# An antibody Fv against a Flavobacteriales nucleotidyltransferase

The starting design was an antibody Fv set against a largely helical surface of a Flavobacteriales nucleotidyltransferase, possibly one domain of the protein. Every structure and outcome described here was computed, and none was measured.

Target: MELDIRYKQRFANYTKALEQLKKALYYFEENAKNEKNDFLEIIGISVIKSFEFSFELAWNLMKDYATYQGITNVAGSRDAIREAFAMGLINEKNQMIWREMIISRNQSSHTYNQSTATDILKKIKEDYLFAFQDFEEKMKPLSQ

Starting design: VH: EVQLQQSGAELVKPGASVKLSCTASGFIFRKFTMHWVKQRPEQGLEWIGRIHLRSGEIKYDPKFQGKATITADTSSNSAYLQLSSLTSEDTAVYYCSRSTDYDIIDYWGQGTLVTVSA VL: DIQMTQSPSSLSASLGGKVTITCKASQDVVSRLAWYQHKPGKGPRLLIHYADVLRPGIPSRFSGSGSGRDYSFSISNLEPEDIATYYCLQTFYGVTFGGGTKLEIK

A model of the two together, with the target as the first chain:
Amino acid sequence: MELDIRYKQRFANYTKALEQLKKALYYFEENAKNEKNDFLEIIGISVIKSFEFSFELAWNLMKDYATYQGITNVAGSRDAIREAFAMGLINEKNQMIWREMIISRNQSSHTYNQSTATDILKKIKEDYLFAFQDFEEKMKPLSQ
Amino acid sequence: EVQLQQSGAELVKPGASVKLSCTASGFIFRKFTMHWVKQRPEQGLEWIGRIHLRSGEIKYDPKFQGKATITADTSSNSAYLQLSSLTSEDTAVYYCSRSTDYDIIDYWGQGTLVTVSA
Amino acid sequence: DIQMTQSPSSLSASLGGKVTITCKASQDVVSRLAWYQHKPGKGPRLLIHYADVLRPGIPSRFSGSGSGRDYSFSISNLEPEDIATYYCLQTFYGVTFGGGTKLEIK
């Protein structure tokens, strides 16, 4: 059964988180068109939180899959990303983007800063979403 | 305003090929994915394939492998569907549509009727 | 390959009434599910995406729900302009339309 294996269960959760991130981004961009929208900051926080959740699930998925393949000693997100690249789950163009996500994830954990939030939101839309989607596509056939 | 303008109706003979066009305006063409969809009378909508314009990646439904060829020209903001070895089964209305980065197919062309007749 | 089973294939209802159409996916499609209205001579019109998000400008009498493999679409307060064929669409495992539901108003 596909959901009896840890990485497959993790993948199911990852896809749900990614859909939530996409939904939050959709609402953020729709509300940005209304120049007077008081909800834009709140929706932006929702986007950032969805990014955080998606990133945590992604690297733990990388770790769970590595474990399933017999690879041990994956200590954290940096190790997980390195192993994912070595296994062909992350393409070369996205490797640096995944490492940038570590920085953004750490920044989002600190005291709220509107300039930092704006920078992270831009990176999510322009870079991180596509990296998440590419990884999802790589994992789909492995998780059936 | 977003518009997808499709080429006019085609009357073609069995065994020939046809190339349909879809010209986009009102949005940044390269940032979207373009889809082609077939509708035969009483058979509903069938997805043919897509071209992801940012990456150039093309995917087809297996049913249309070898039948359909999807291309695009970003300089003219146009997507194309070529159908080969035409048979009566290919008589249909063909739609183009676009999808966003969020996998939402939100705008469609008006459709192009292709009639395959001896 | 994902199969999308849309039910019923045709439907007849009264003006002012309510109808419900269902789509069942052969696998979990993670709410990557949209509903389209299609009238002859026109391209399909997006009504709902993400299973339950109404497109701006679409009347609120249209609604969607569901998750996993099971999705529903409803039209309340039926109007003559609602005569159309309705399709679900999944975009998680490739792109697959449901078989369609032809709505008639008696």

Numbering is sequential along each chain; binder residues are marked VH or VL, and unmarked residues belong to the target. CDR-H3 lay between the helix bearing Lys22 and Tyr26 and the one bearing Lys125 and Phe130. VL followed the first helix from Thr15 to Tyr27, while CDR-H2 reached Phe130 and Glu137. Each trial was compared with the baseline, the best design up to that point.

## VL tyrosine 50 to glutamate

This CDR-L2 change came out far behind in the prediction. The tyrosine had rested against Lys22 and Lys23, whereas the variant could not be placed reliably. Although glutamate complements lysine in charge, the site probably favored a broad ring against the lysines' hydrocarbon stems.

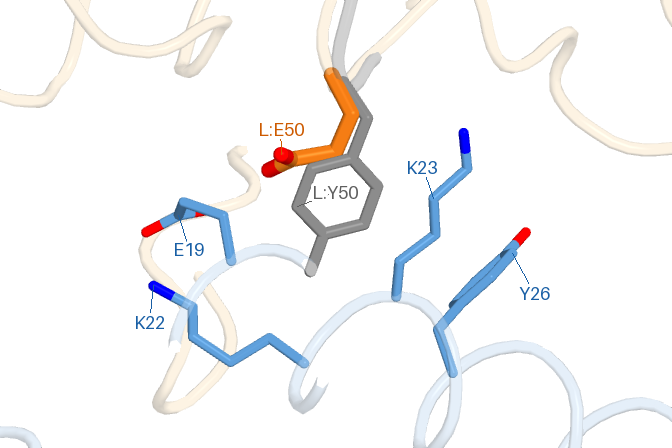
VL tyrosine 50 (gray) to glutamate (orange), overlaid on the earlier pose, with the target's Glu19, Lys22, Lys23 and Tyr26 in blue. In every panel, a dashed line is a polar contact in that particular model; the discussion ignores those that don't recur across predictions.

## VH isoleucine 104 to valine; VL tyrosine 50 to serine and proline 56 to isoleucine

The prediction put these changes behind the baseline. VH Val104 lost isoleucine's contact with Tyr26, and VL Ser50 kept only Lys23. VL Ile56 gained a backbone hydrogen bond to Tyr26, but VL His49 lost its own bond to that residue. Shrinking two packing side chains may have outweighed the gains.

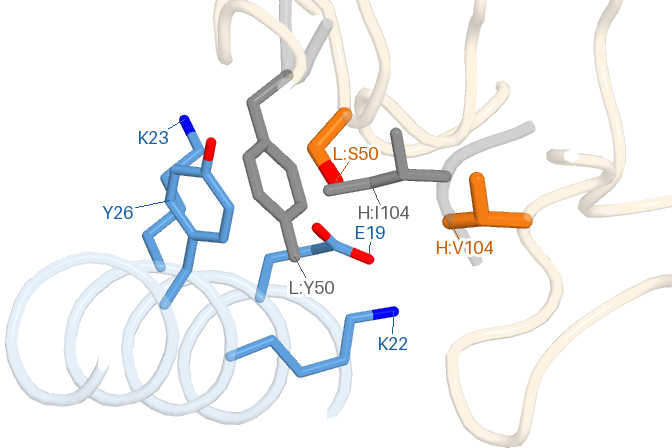
VL tyrosine 50 to serine and VH isoleucine 104 to valine, with Glu19, Lys22, Lys23 and Tyr26.

## VH arginine 54 to asparagine

Asparagine at this CDR-H2 position fell far behind in the prediction. The arginine had lain against Phe130; its replacement made no lasting contact, and the pose shifted. A long side chain apparently helped anchor this edge.

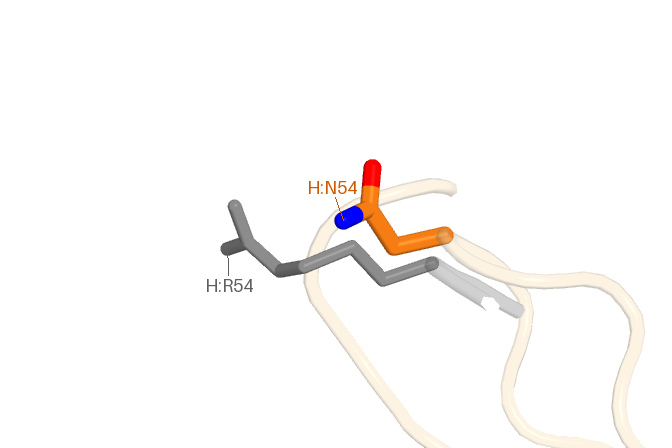
VH arginine 54 to asparagine, with the old binder overlaid on the new pose and no target residue near enough to draw.

## VH aspartate 101 to valine

Valine in CDR-H3 came out about level in the prediction and was not kept. The salt bridge to Lys125 disappeared, while Phe130 packing and a backbone hydrogen bond to Gln133 survived. VH Asp103 also gained a bond to Gln133. The charge at VH position 101 seemed dispensable.

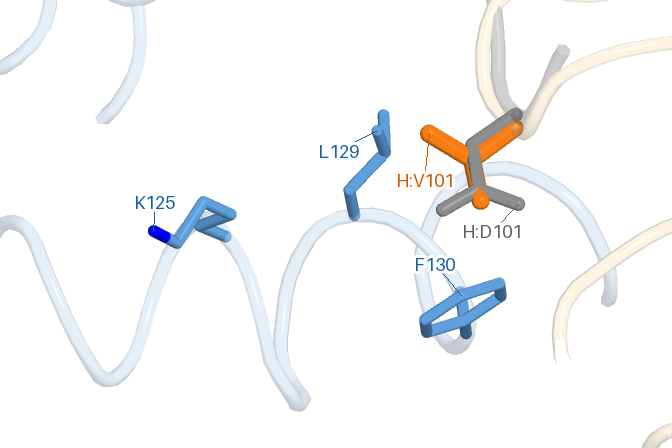
VH aspartate 101 to valine, with Lys125, Leu129 and Phe130.

## VH arginine 54 to tyrosine and tyrosine 102 to asparagine; VL phenylalanine 92 to tyrosine

Together these finished far behind in the prediction, without a dependable pose. VH Arg54 had contacted Phe130, and VL Phe92 had met Thr15 and Lys140. VH Tyr102 had packed among Lys22, Leu25, Tyr26, Glu29 and Leu129. Small, polar asparagine may have filled that site poorly, though the effects could not be separated.

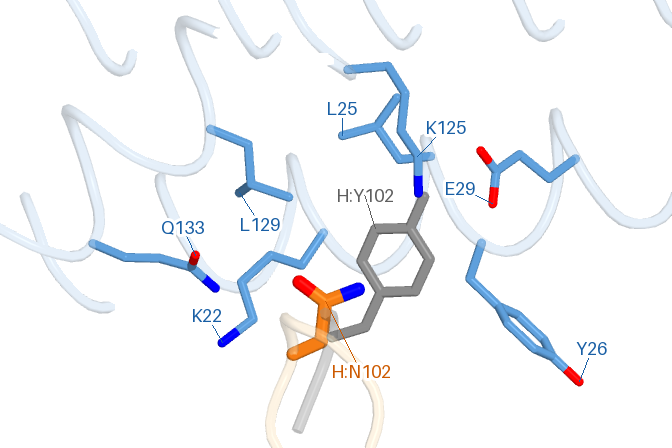
VH tyrosine 102 to asparagine, overlaid on the earlier pose, with nearby residues including Lys22, Leu25, Tyr26 and Leu129.

## VH aspartate 101 to glutamine; VL arginine 55 to histidine and tyrosine 93 to aspartate

This combination came out ahead in the prediction and became the baseline. VH Gln101 gave up the Lys125 salt bridge, added packing on Leu129, and retained the Phe130 and Gln133 contacts. VL Arg32 gained a hydrogen bond to the Thr15 backbone. Neither residue at VL position 55 steadily touched the target, and VL Asp93 sat near Glu137, a potential repulsion. No single change could take the credit.

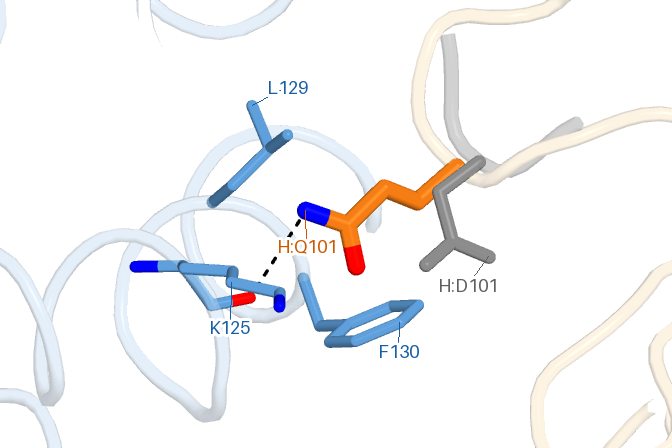
VH aspartate 101 to glutamine, with Lys125, Leu129 and Phe130.

## VH histidine 52 to glutamine and tyrosine 102 to leucine

The pair moved ahead in the prediction and was carried forward. VH Leu102 kept the packing on Lys22, Leu25 and Tyr26 but lost Leu129 and the hydrogen bond to Glu29. VH Gln52 only grazed Asp134, while VL Tyr50 and VL Val53 added contacts with Lys22 and Tyr26, respectively. A compact hydrophobic side chain may have let its neighbors settle closer.

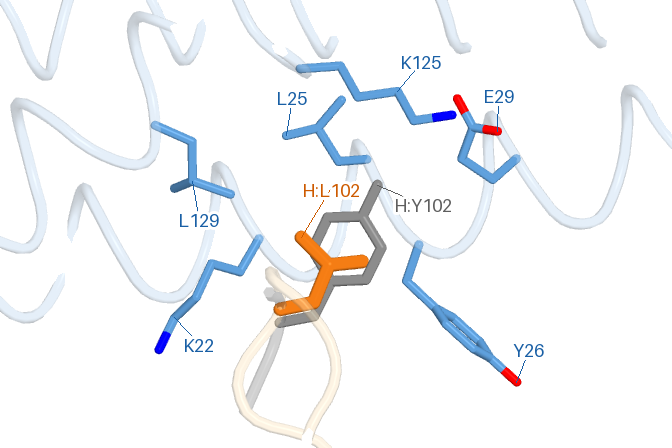
VH tyrosine 102 to leucine, with nearby residues including Lys22, Leu25, Tyr26 and Glu29.

## VH arginine 54 to histidine and leucine 102 to isoleucine; VL aspartate 52 to lysine

In the prediction, this variant trailed far behind. VH Arg54 had by now acquired a salt bridge to Asp127 and a hydrogen bond to the Glu126 backbone; histidine lost both, though it bonded to Asp134. VH Ile102 missed Leu25, VL Lys52 forfeited the salt bridge to Lys23, and the pose shifted. Losing two charge pairs plausibly contributed.

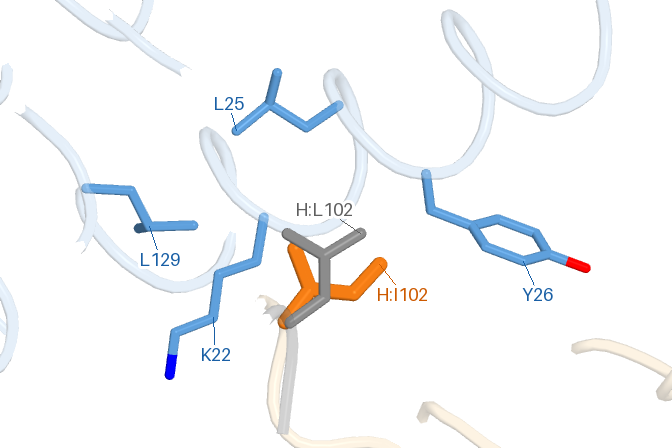
VH leucine 102 to isoleucine, with Lys22, Leu25, Tyr26 and Leu129.

## VL leucine 33 to phenylalanine

Phenylalanine in CDR-L1 came out ahead in the prediction and joined the baseline. Neither side chain steadily touched the target, so contacts did not explain the gain. The larger ring may have supported the loop from within.

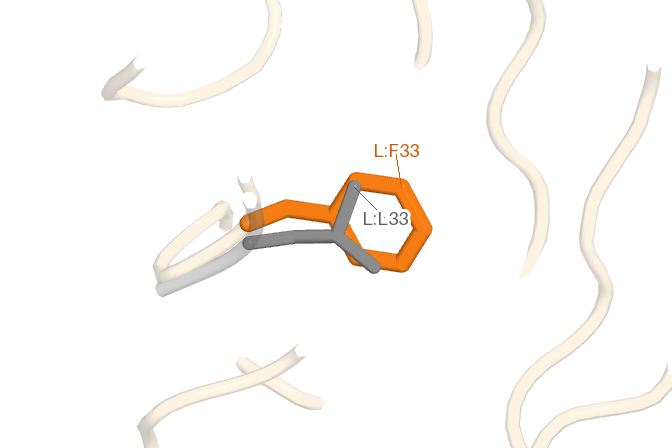
VL leucine 33 to phenylalanine, with no target residue near enough to draw.

## VH glutamine 101 to leucine; VL arginine 32 to lysine and histidine 49 to lysine

These changes left the design far behind in the prediction, with no reliable placement. VH Gln101 had made a backbone bond to Gln133, and framework VL His49 had packed against and bonded to Tyr26. VL Arg32 had linked Glu19, Glu136 and the Thr15 backbone. Lysine retains the charge but lacks arginine's branched array of hydrogen-bond donors, one possible cause.

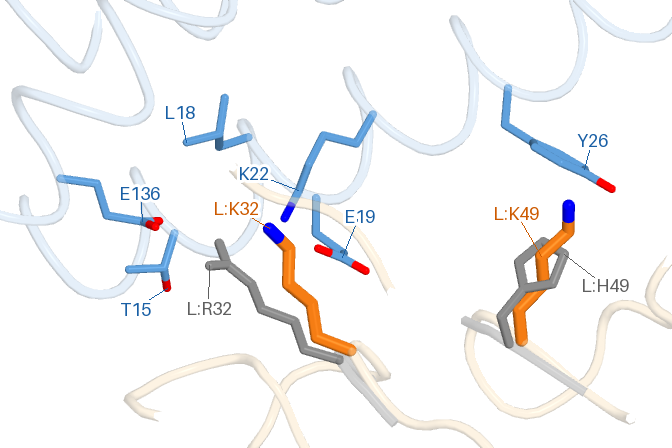
VL arginine 32 to lysine and histidine 49 to lysine, overlaid on the earlier pose, with nearby residues including Thr15, Glu19, Tyr26 and Glu136.

## VH arginine 50 to lysine and serine 55 to lysine; VL serine 31 to proline

The prediction placed this set far behind. The Fv adopted a different pose: VH position 50 lost its marginal contact with Glu137, VH position 55 left Phe130 to brush Tyr26 and Tyr27, and VL Pro31 met the target's Phe53. The rearrangement obscured which change was responsible.

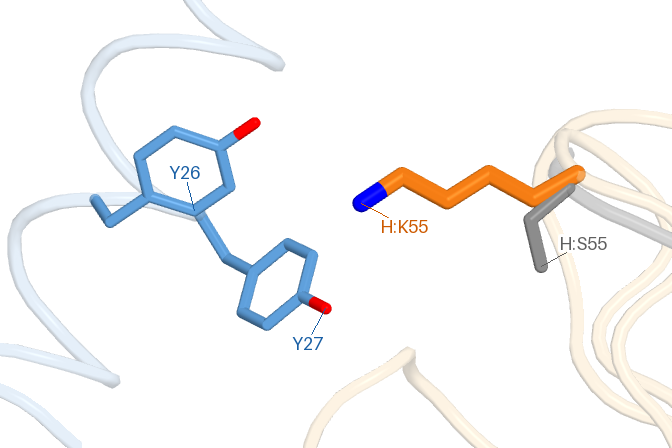
VH serine 55 to lysine, with the old binder overlaid on the new pose, beside Tyr26 and Tyr27.

## VL phenylalanine 92 to leucine

Leucine in CDR-L3 came out far behind in the prediction. The backbone hydrogen bond to Lys140 persisted, but packing on Thr15 vanished. Hydrophobicity alone seemed insufficient without the ring's reach.

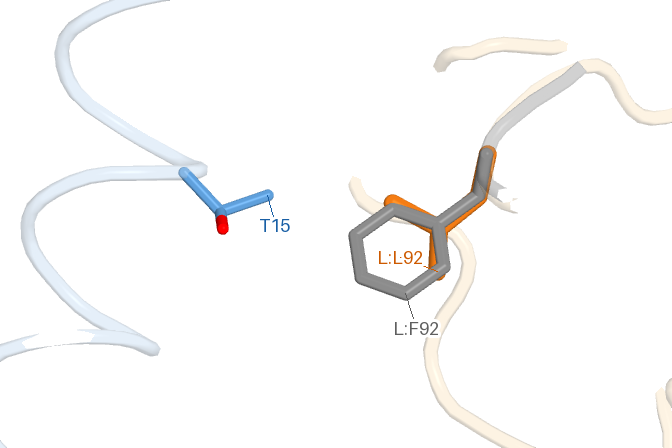
VL phenylalanine 92 to leucine, with Thr15.

## VH isoleucine 104 to tyrosine

This CDR-H3 change ran roughly even with the baseline in the prediction and was not adopted. Tyrosine still lay against Tyr26, but VH Leu102 lost Lys22 and VH Asp103 lost its bond to Gln133. Extra bulk appeared to be tolerated without benefit.

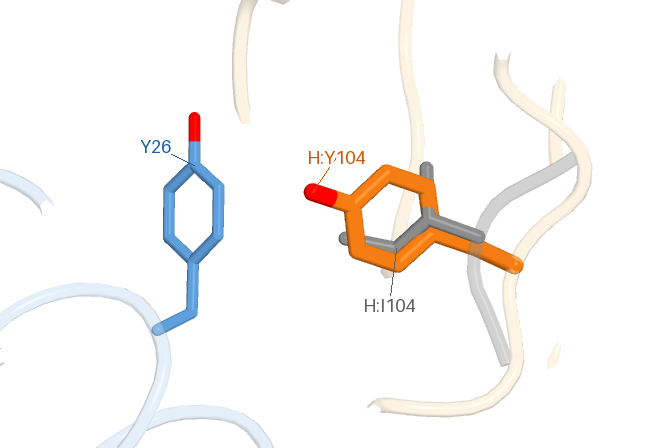
VH isoleucine 104 to tyrosine, with Tyr26.

## VH arginine 54 to asparagine and serine 55 to tyrosine; VL valine 53 to methionine

The variant ended behind in the prediction. VH Tyr55 spread across Lys93, Asn94, Phe130 and Asp134, and VL Met53 added packing on Lys23. However, VH Asn54 lost arginine's links to Glu126 and Asp127, and the salt bridge from VL Asp52 to Lys23 broke. The broader contact apparently did not compensate.

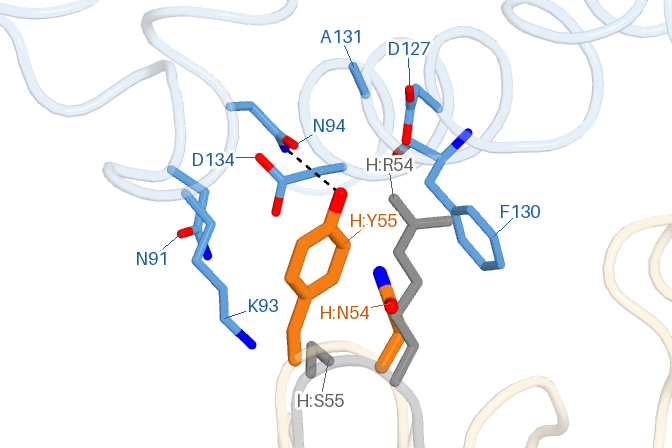
VH serine 55 to tyrosine and arginine 54 to asparagine, with nearby residues including Lys93, Asn94, Asp127, Phe130 and Asp134.

## What the predictions favored

The best design combined VH Gln52, Gln101 and Leu102 with VL Phe33, His55 and Asp93. It came out far ahead of the start in the prediction, with a confidently modelled interface.

Final design: VH: EVQLQQSGAELVKPGASVKLSCTASGFIFRKFTMHWVKQRPEQGLEWIGRIQLRSGEIKYDPKFQGKATITADTSSNSAYLQLSSLTSEDTAVYYCSRSTQLDIIDYWGQGTLVTVSA VL: DIQMTQSPSSLSASLGGKVTITCKASQDVVSRFAWYQHKPGKGPRLLIHYADVLHPGIPSRFSGSGSGRDYSFSISNLEPEDIATYYCLQTFDGVTFGGGTKLEIK

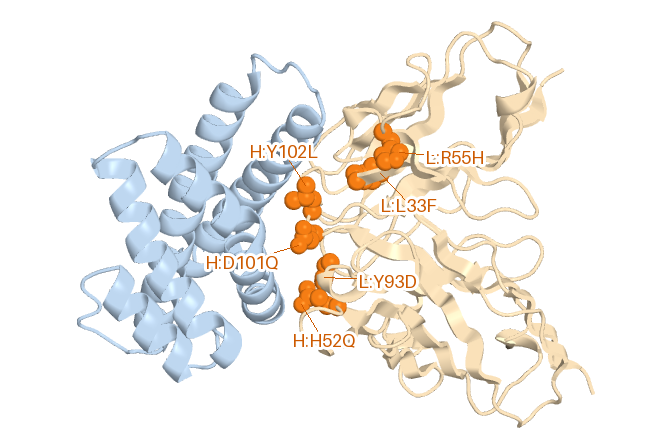
The final complex, with the target pale blue, the binder pale orange and the changed side chains as orange spheres.

The predictions favored nonpolar packing around Lys22, Leu25 and Tyr26, supplied by VH Leu102, an isoleucine or tyrosine at VH position 104, and the ring of VL Tyr50. Thr15 was best served by the ring of VL Phe92, and phenylalanine at VL position 33 helped without steady target contact.

Around this core, the favored designs kept VH Arg54 at Asp127 and Phe130, VL Arg32 between Glu19 and Glu136, VL His49 at Tyr26, and VL Asp52 opposite Lys23, although the three VL residues were changed only in combinations. VH position 101 needed no charge. The clearest things to avoid were glutamate in place of VL Tyr50, leucine in place of VL Phe92, and asparagine in place of VH Arg54.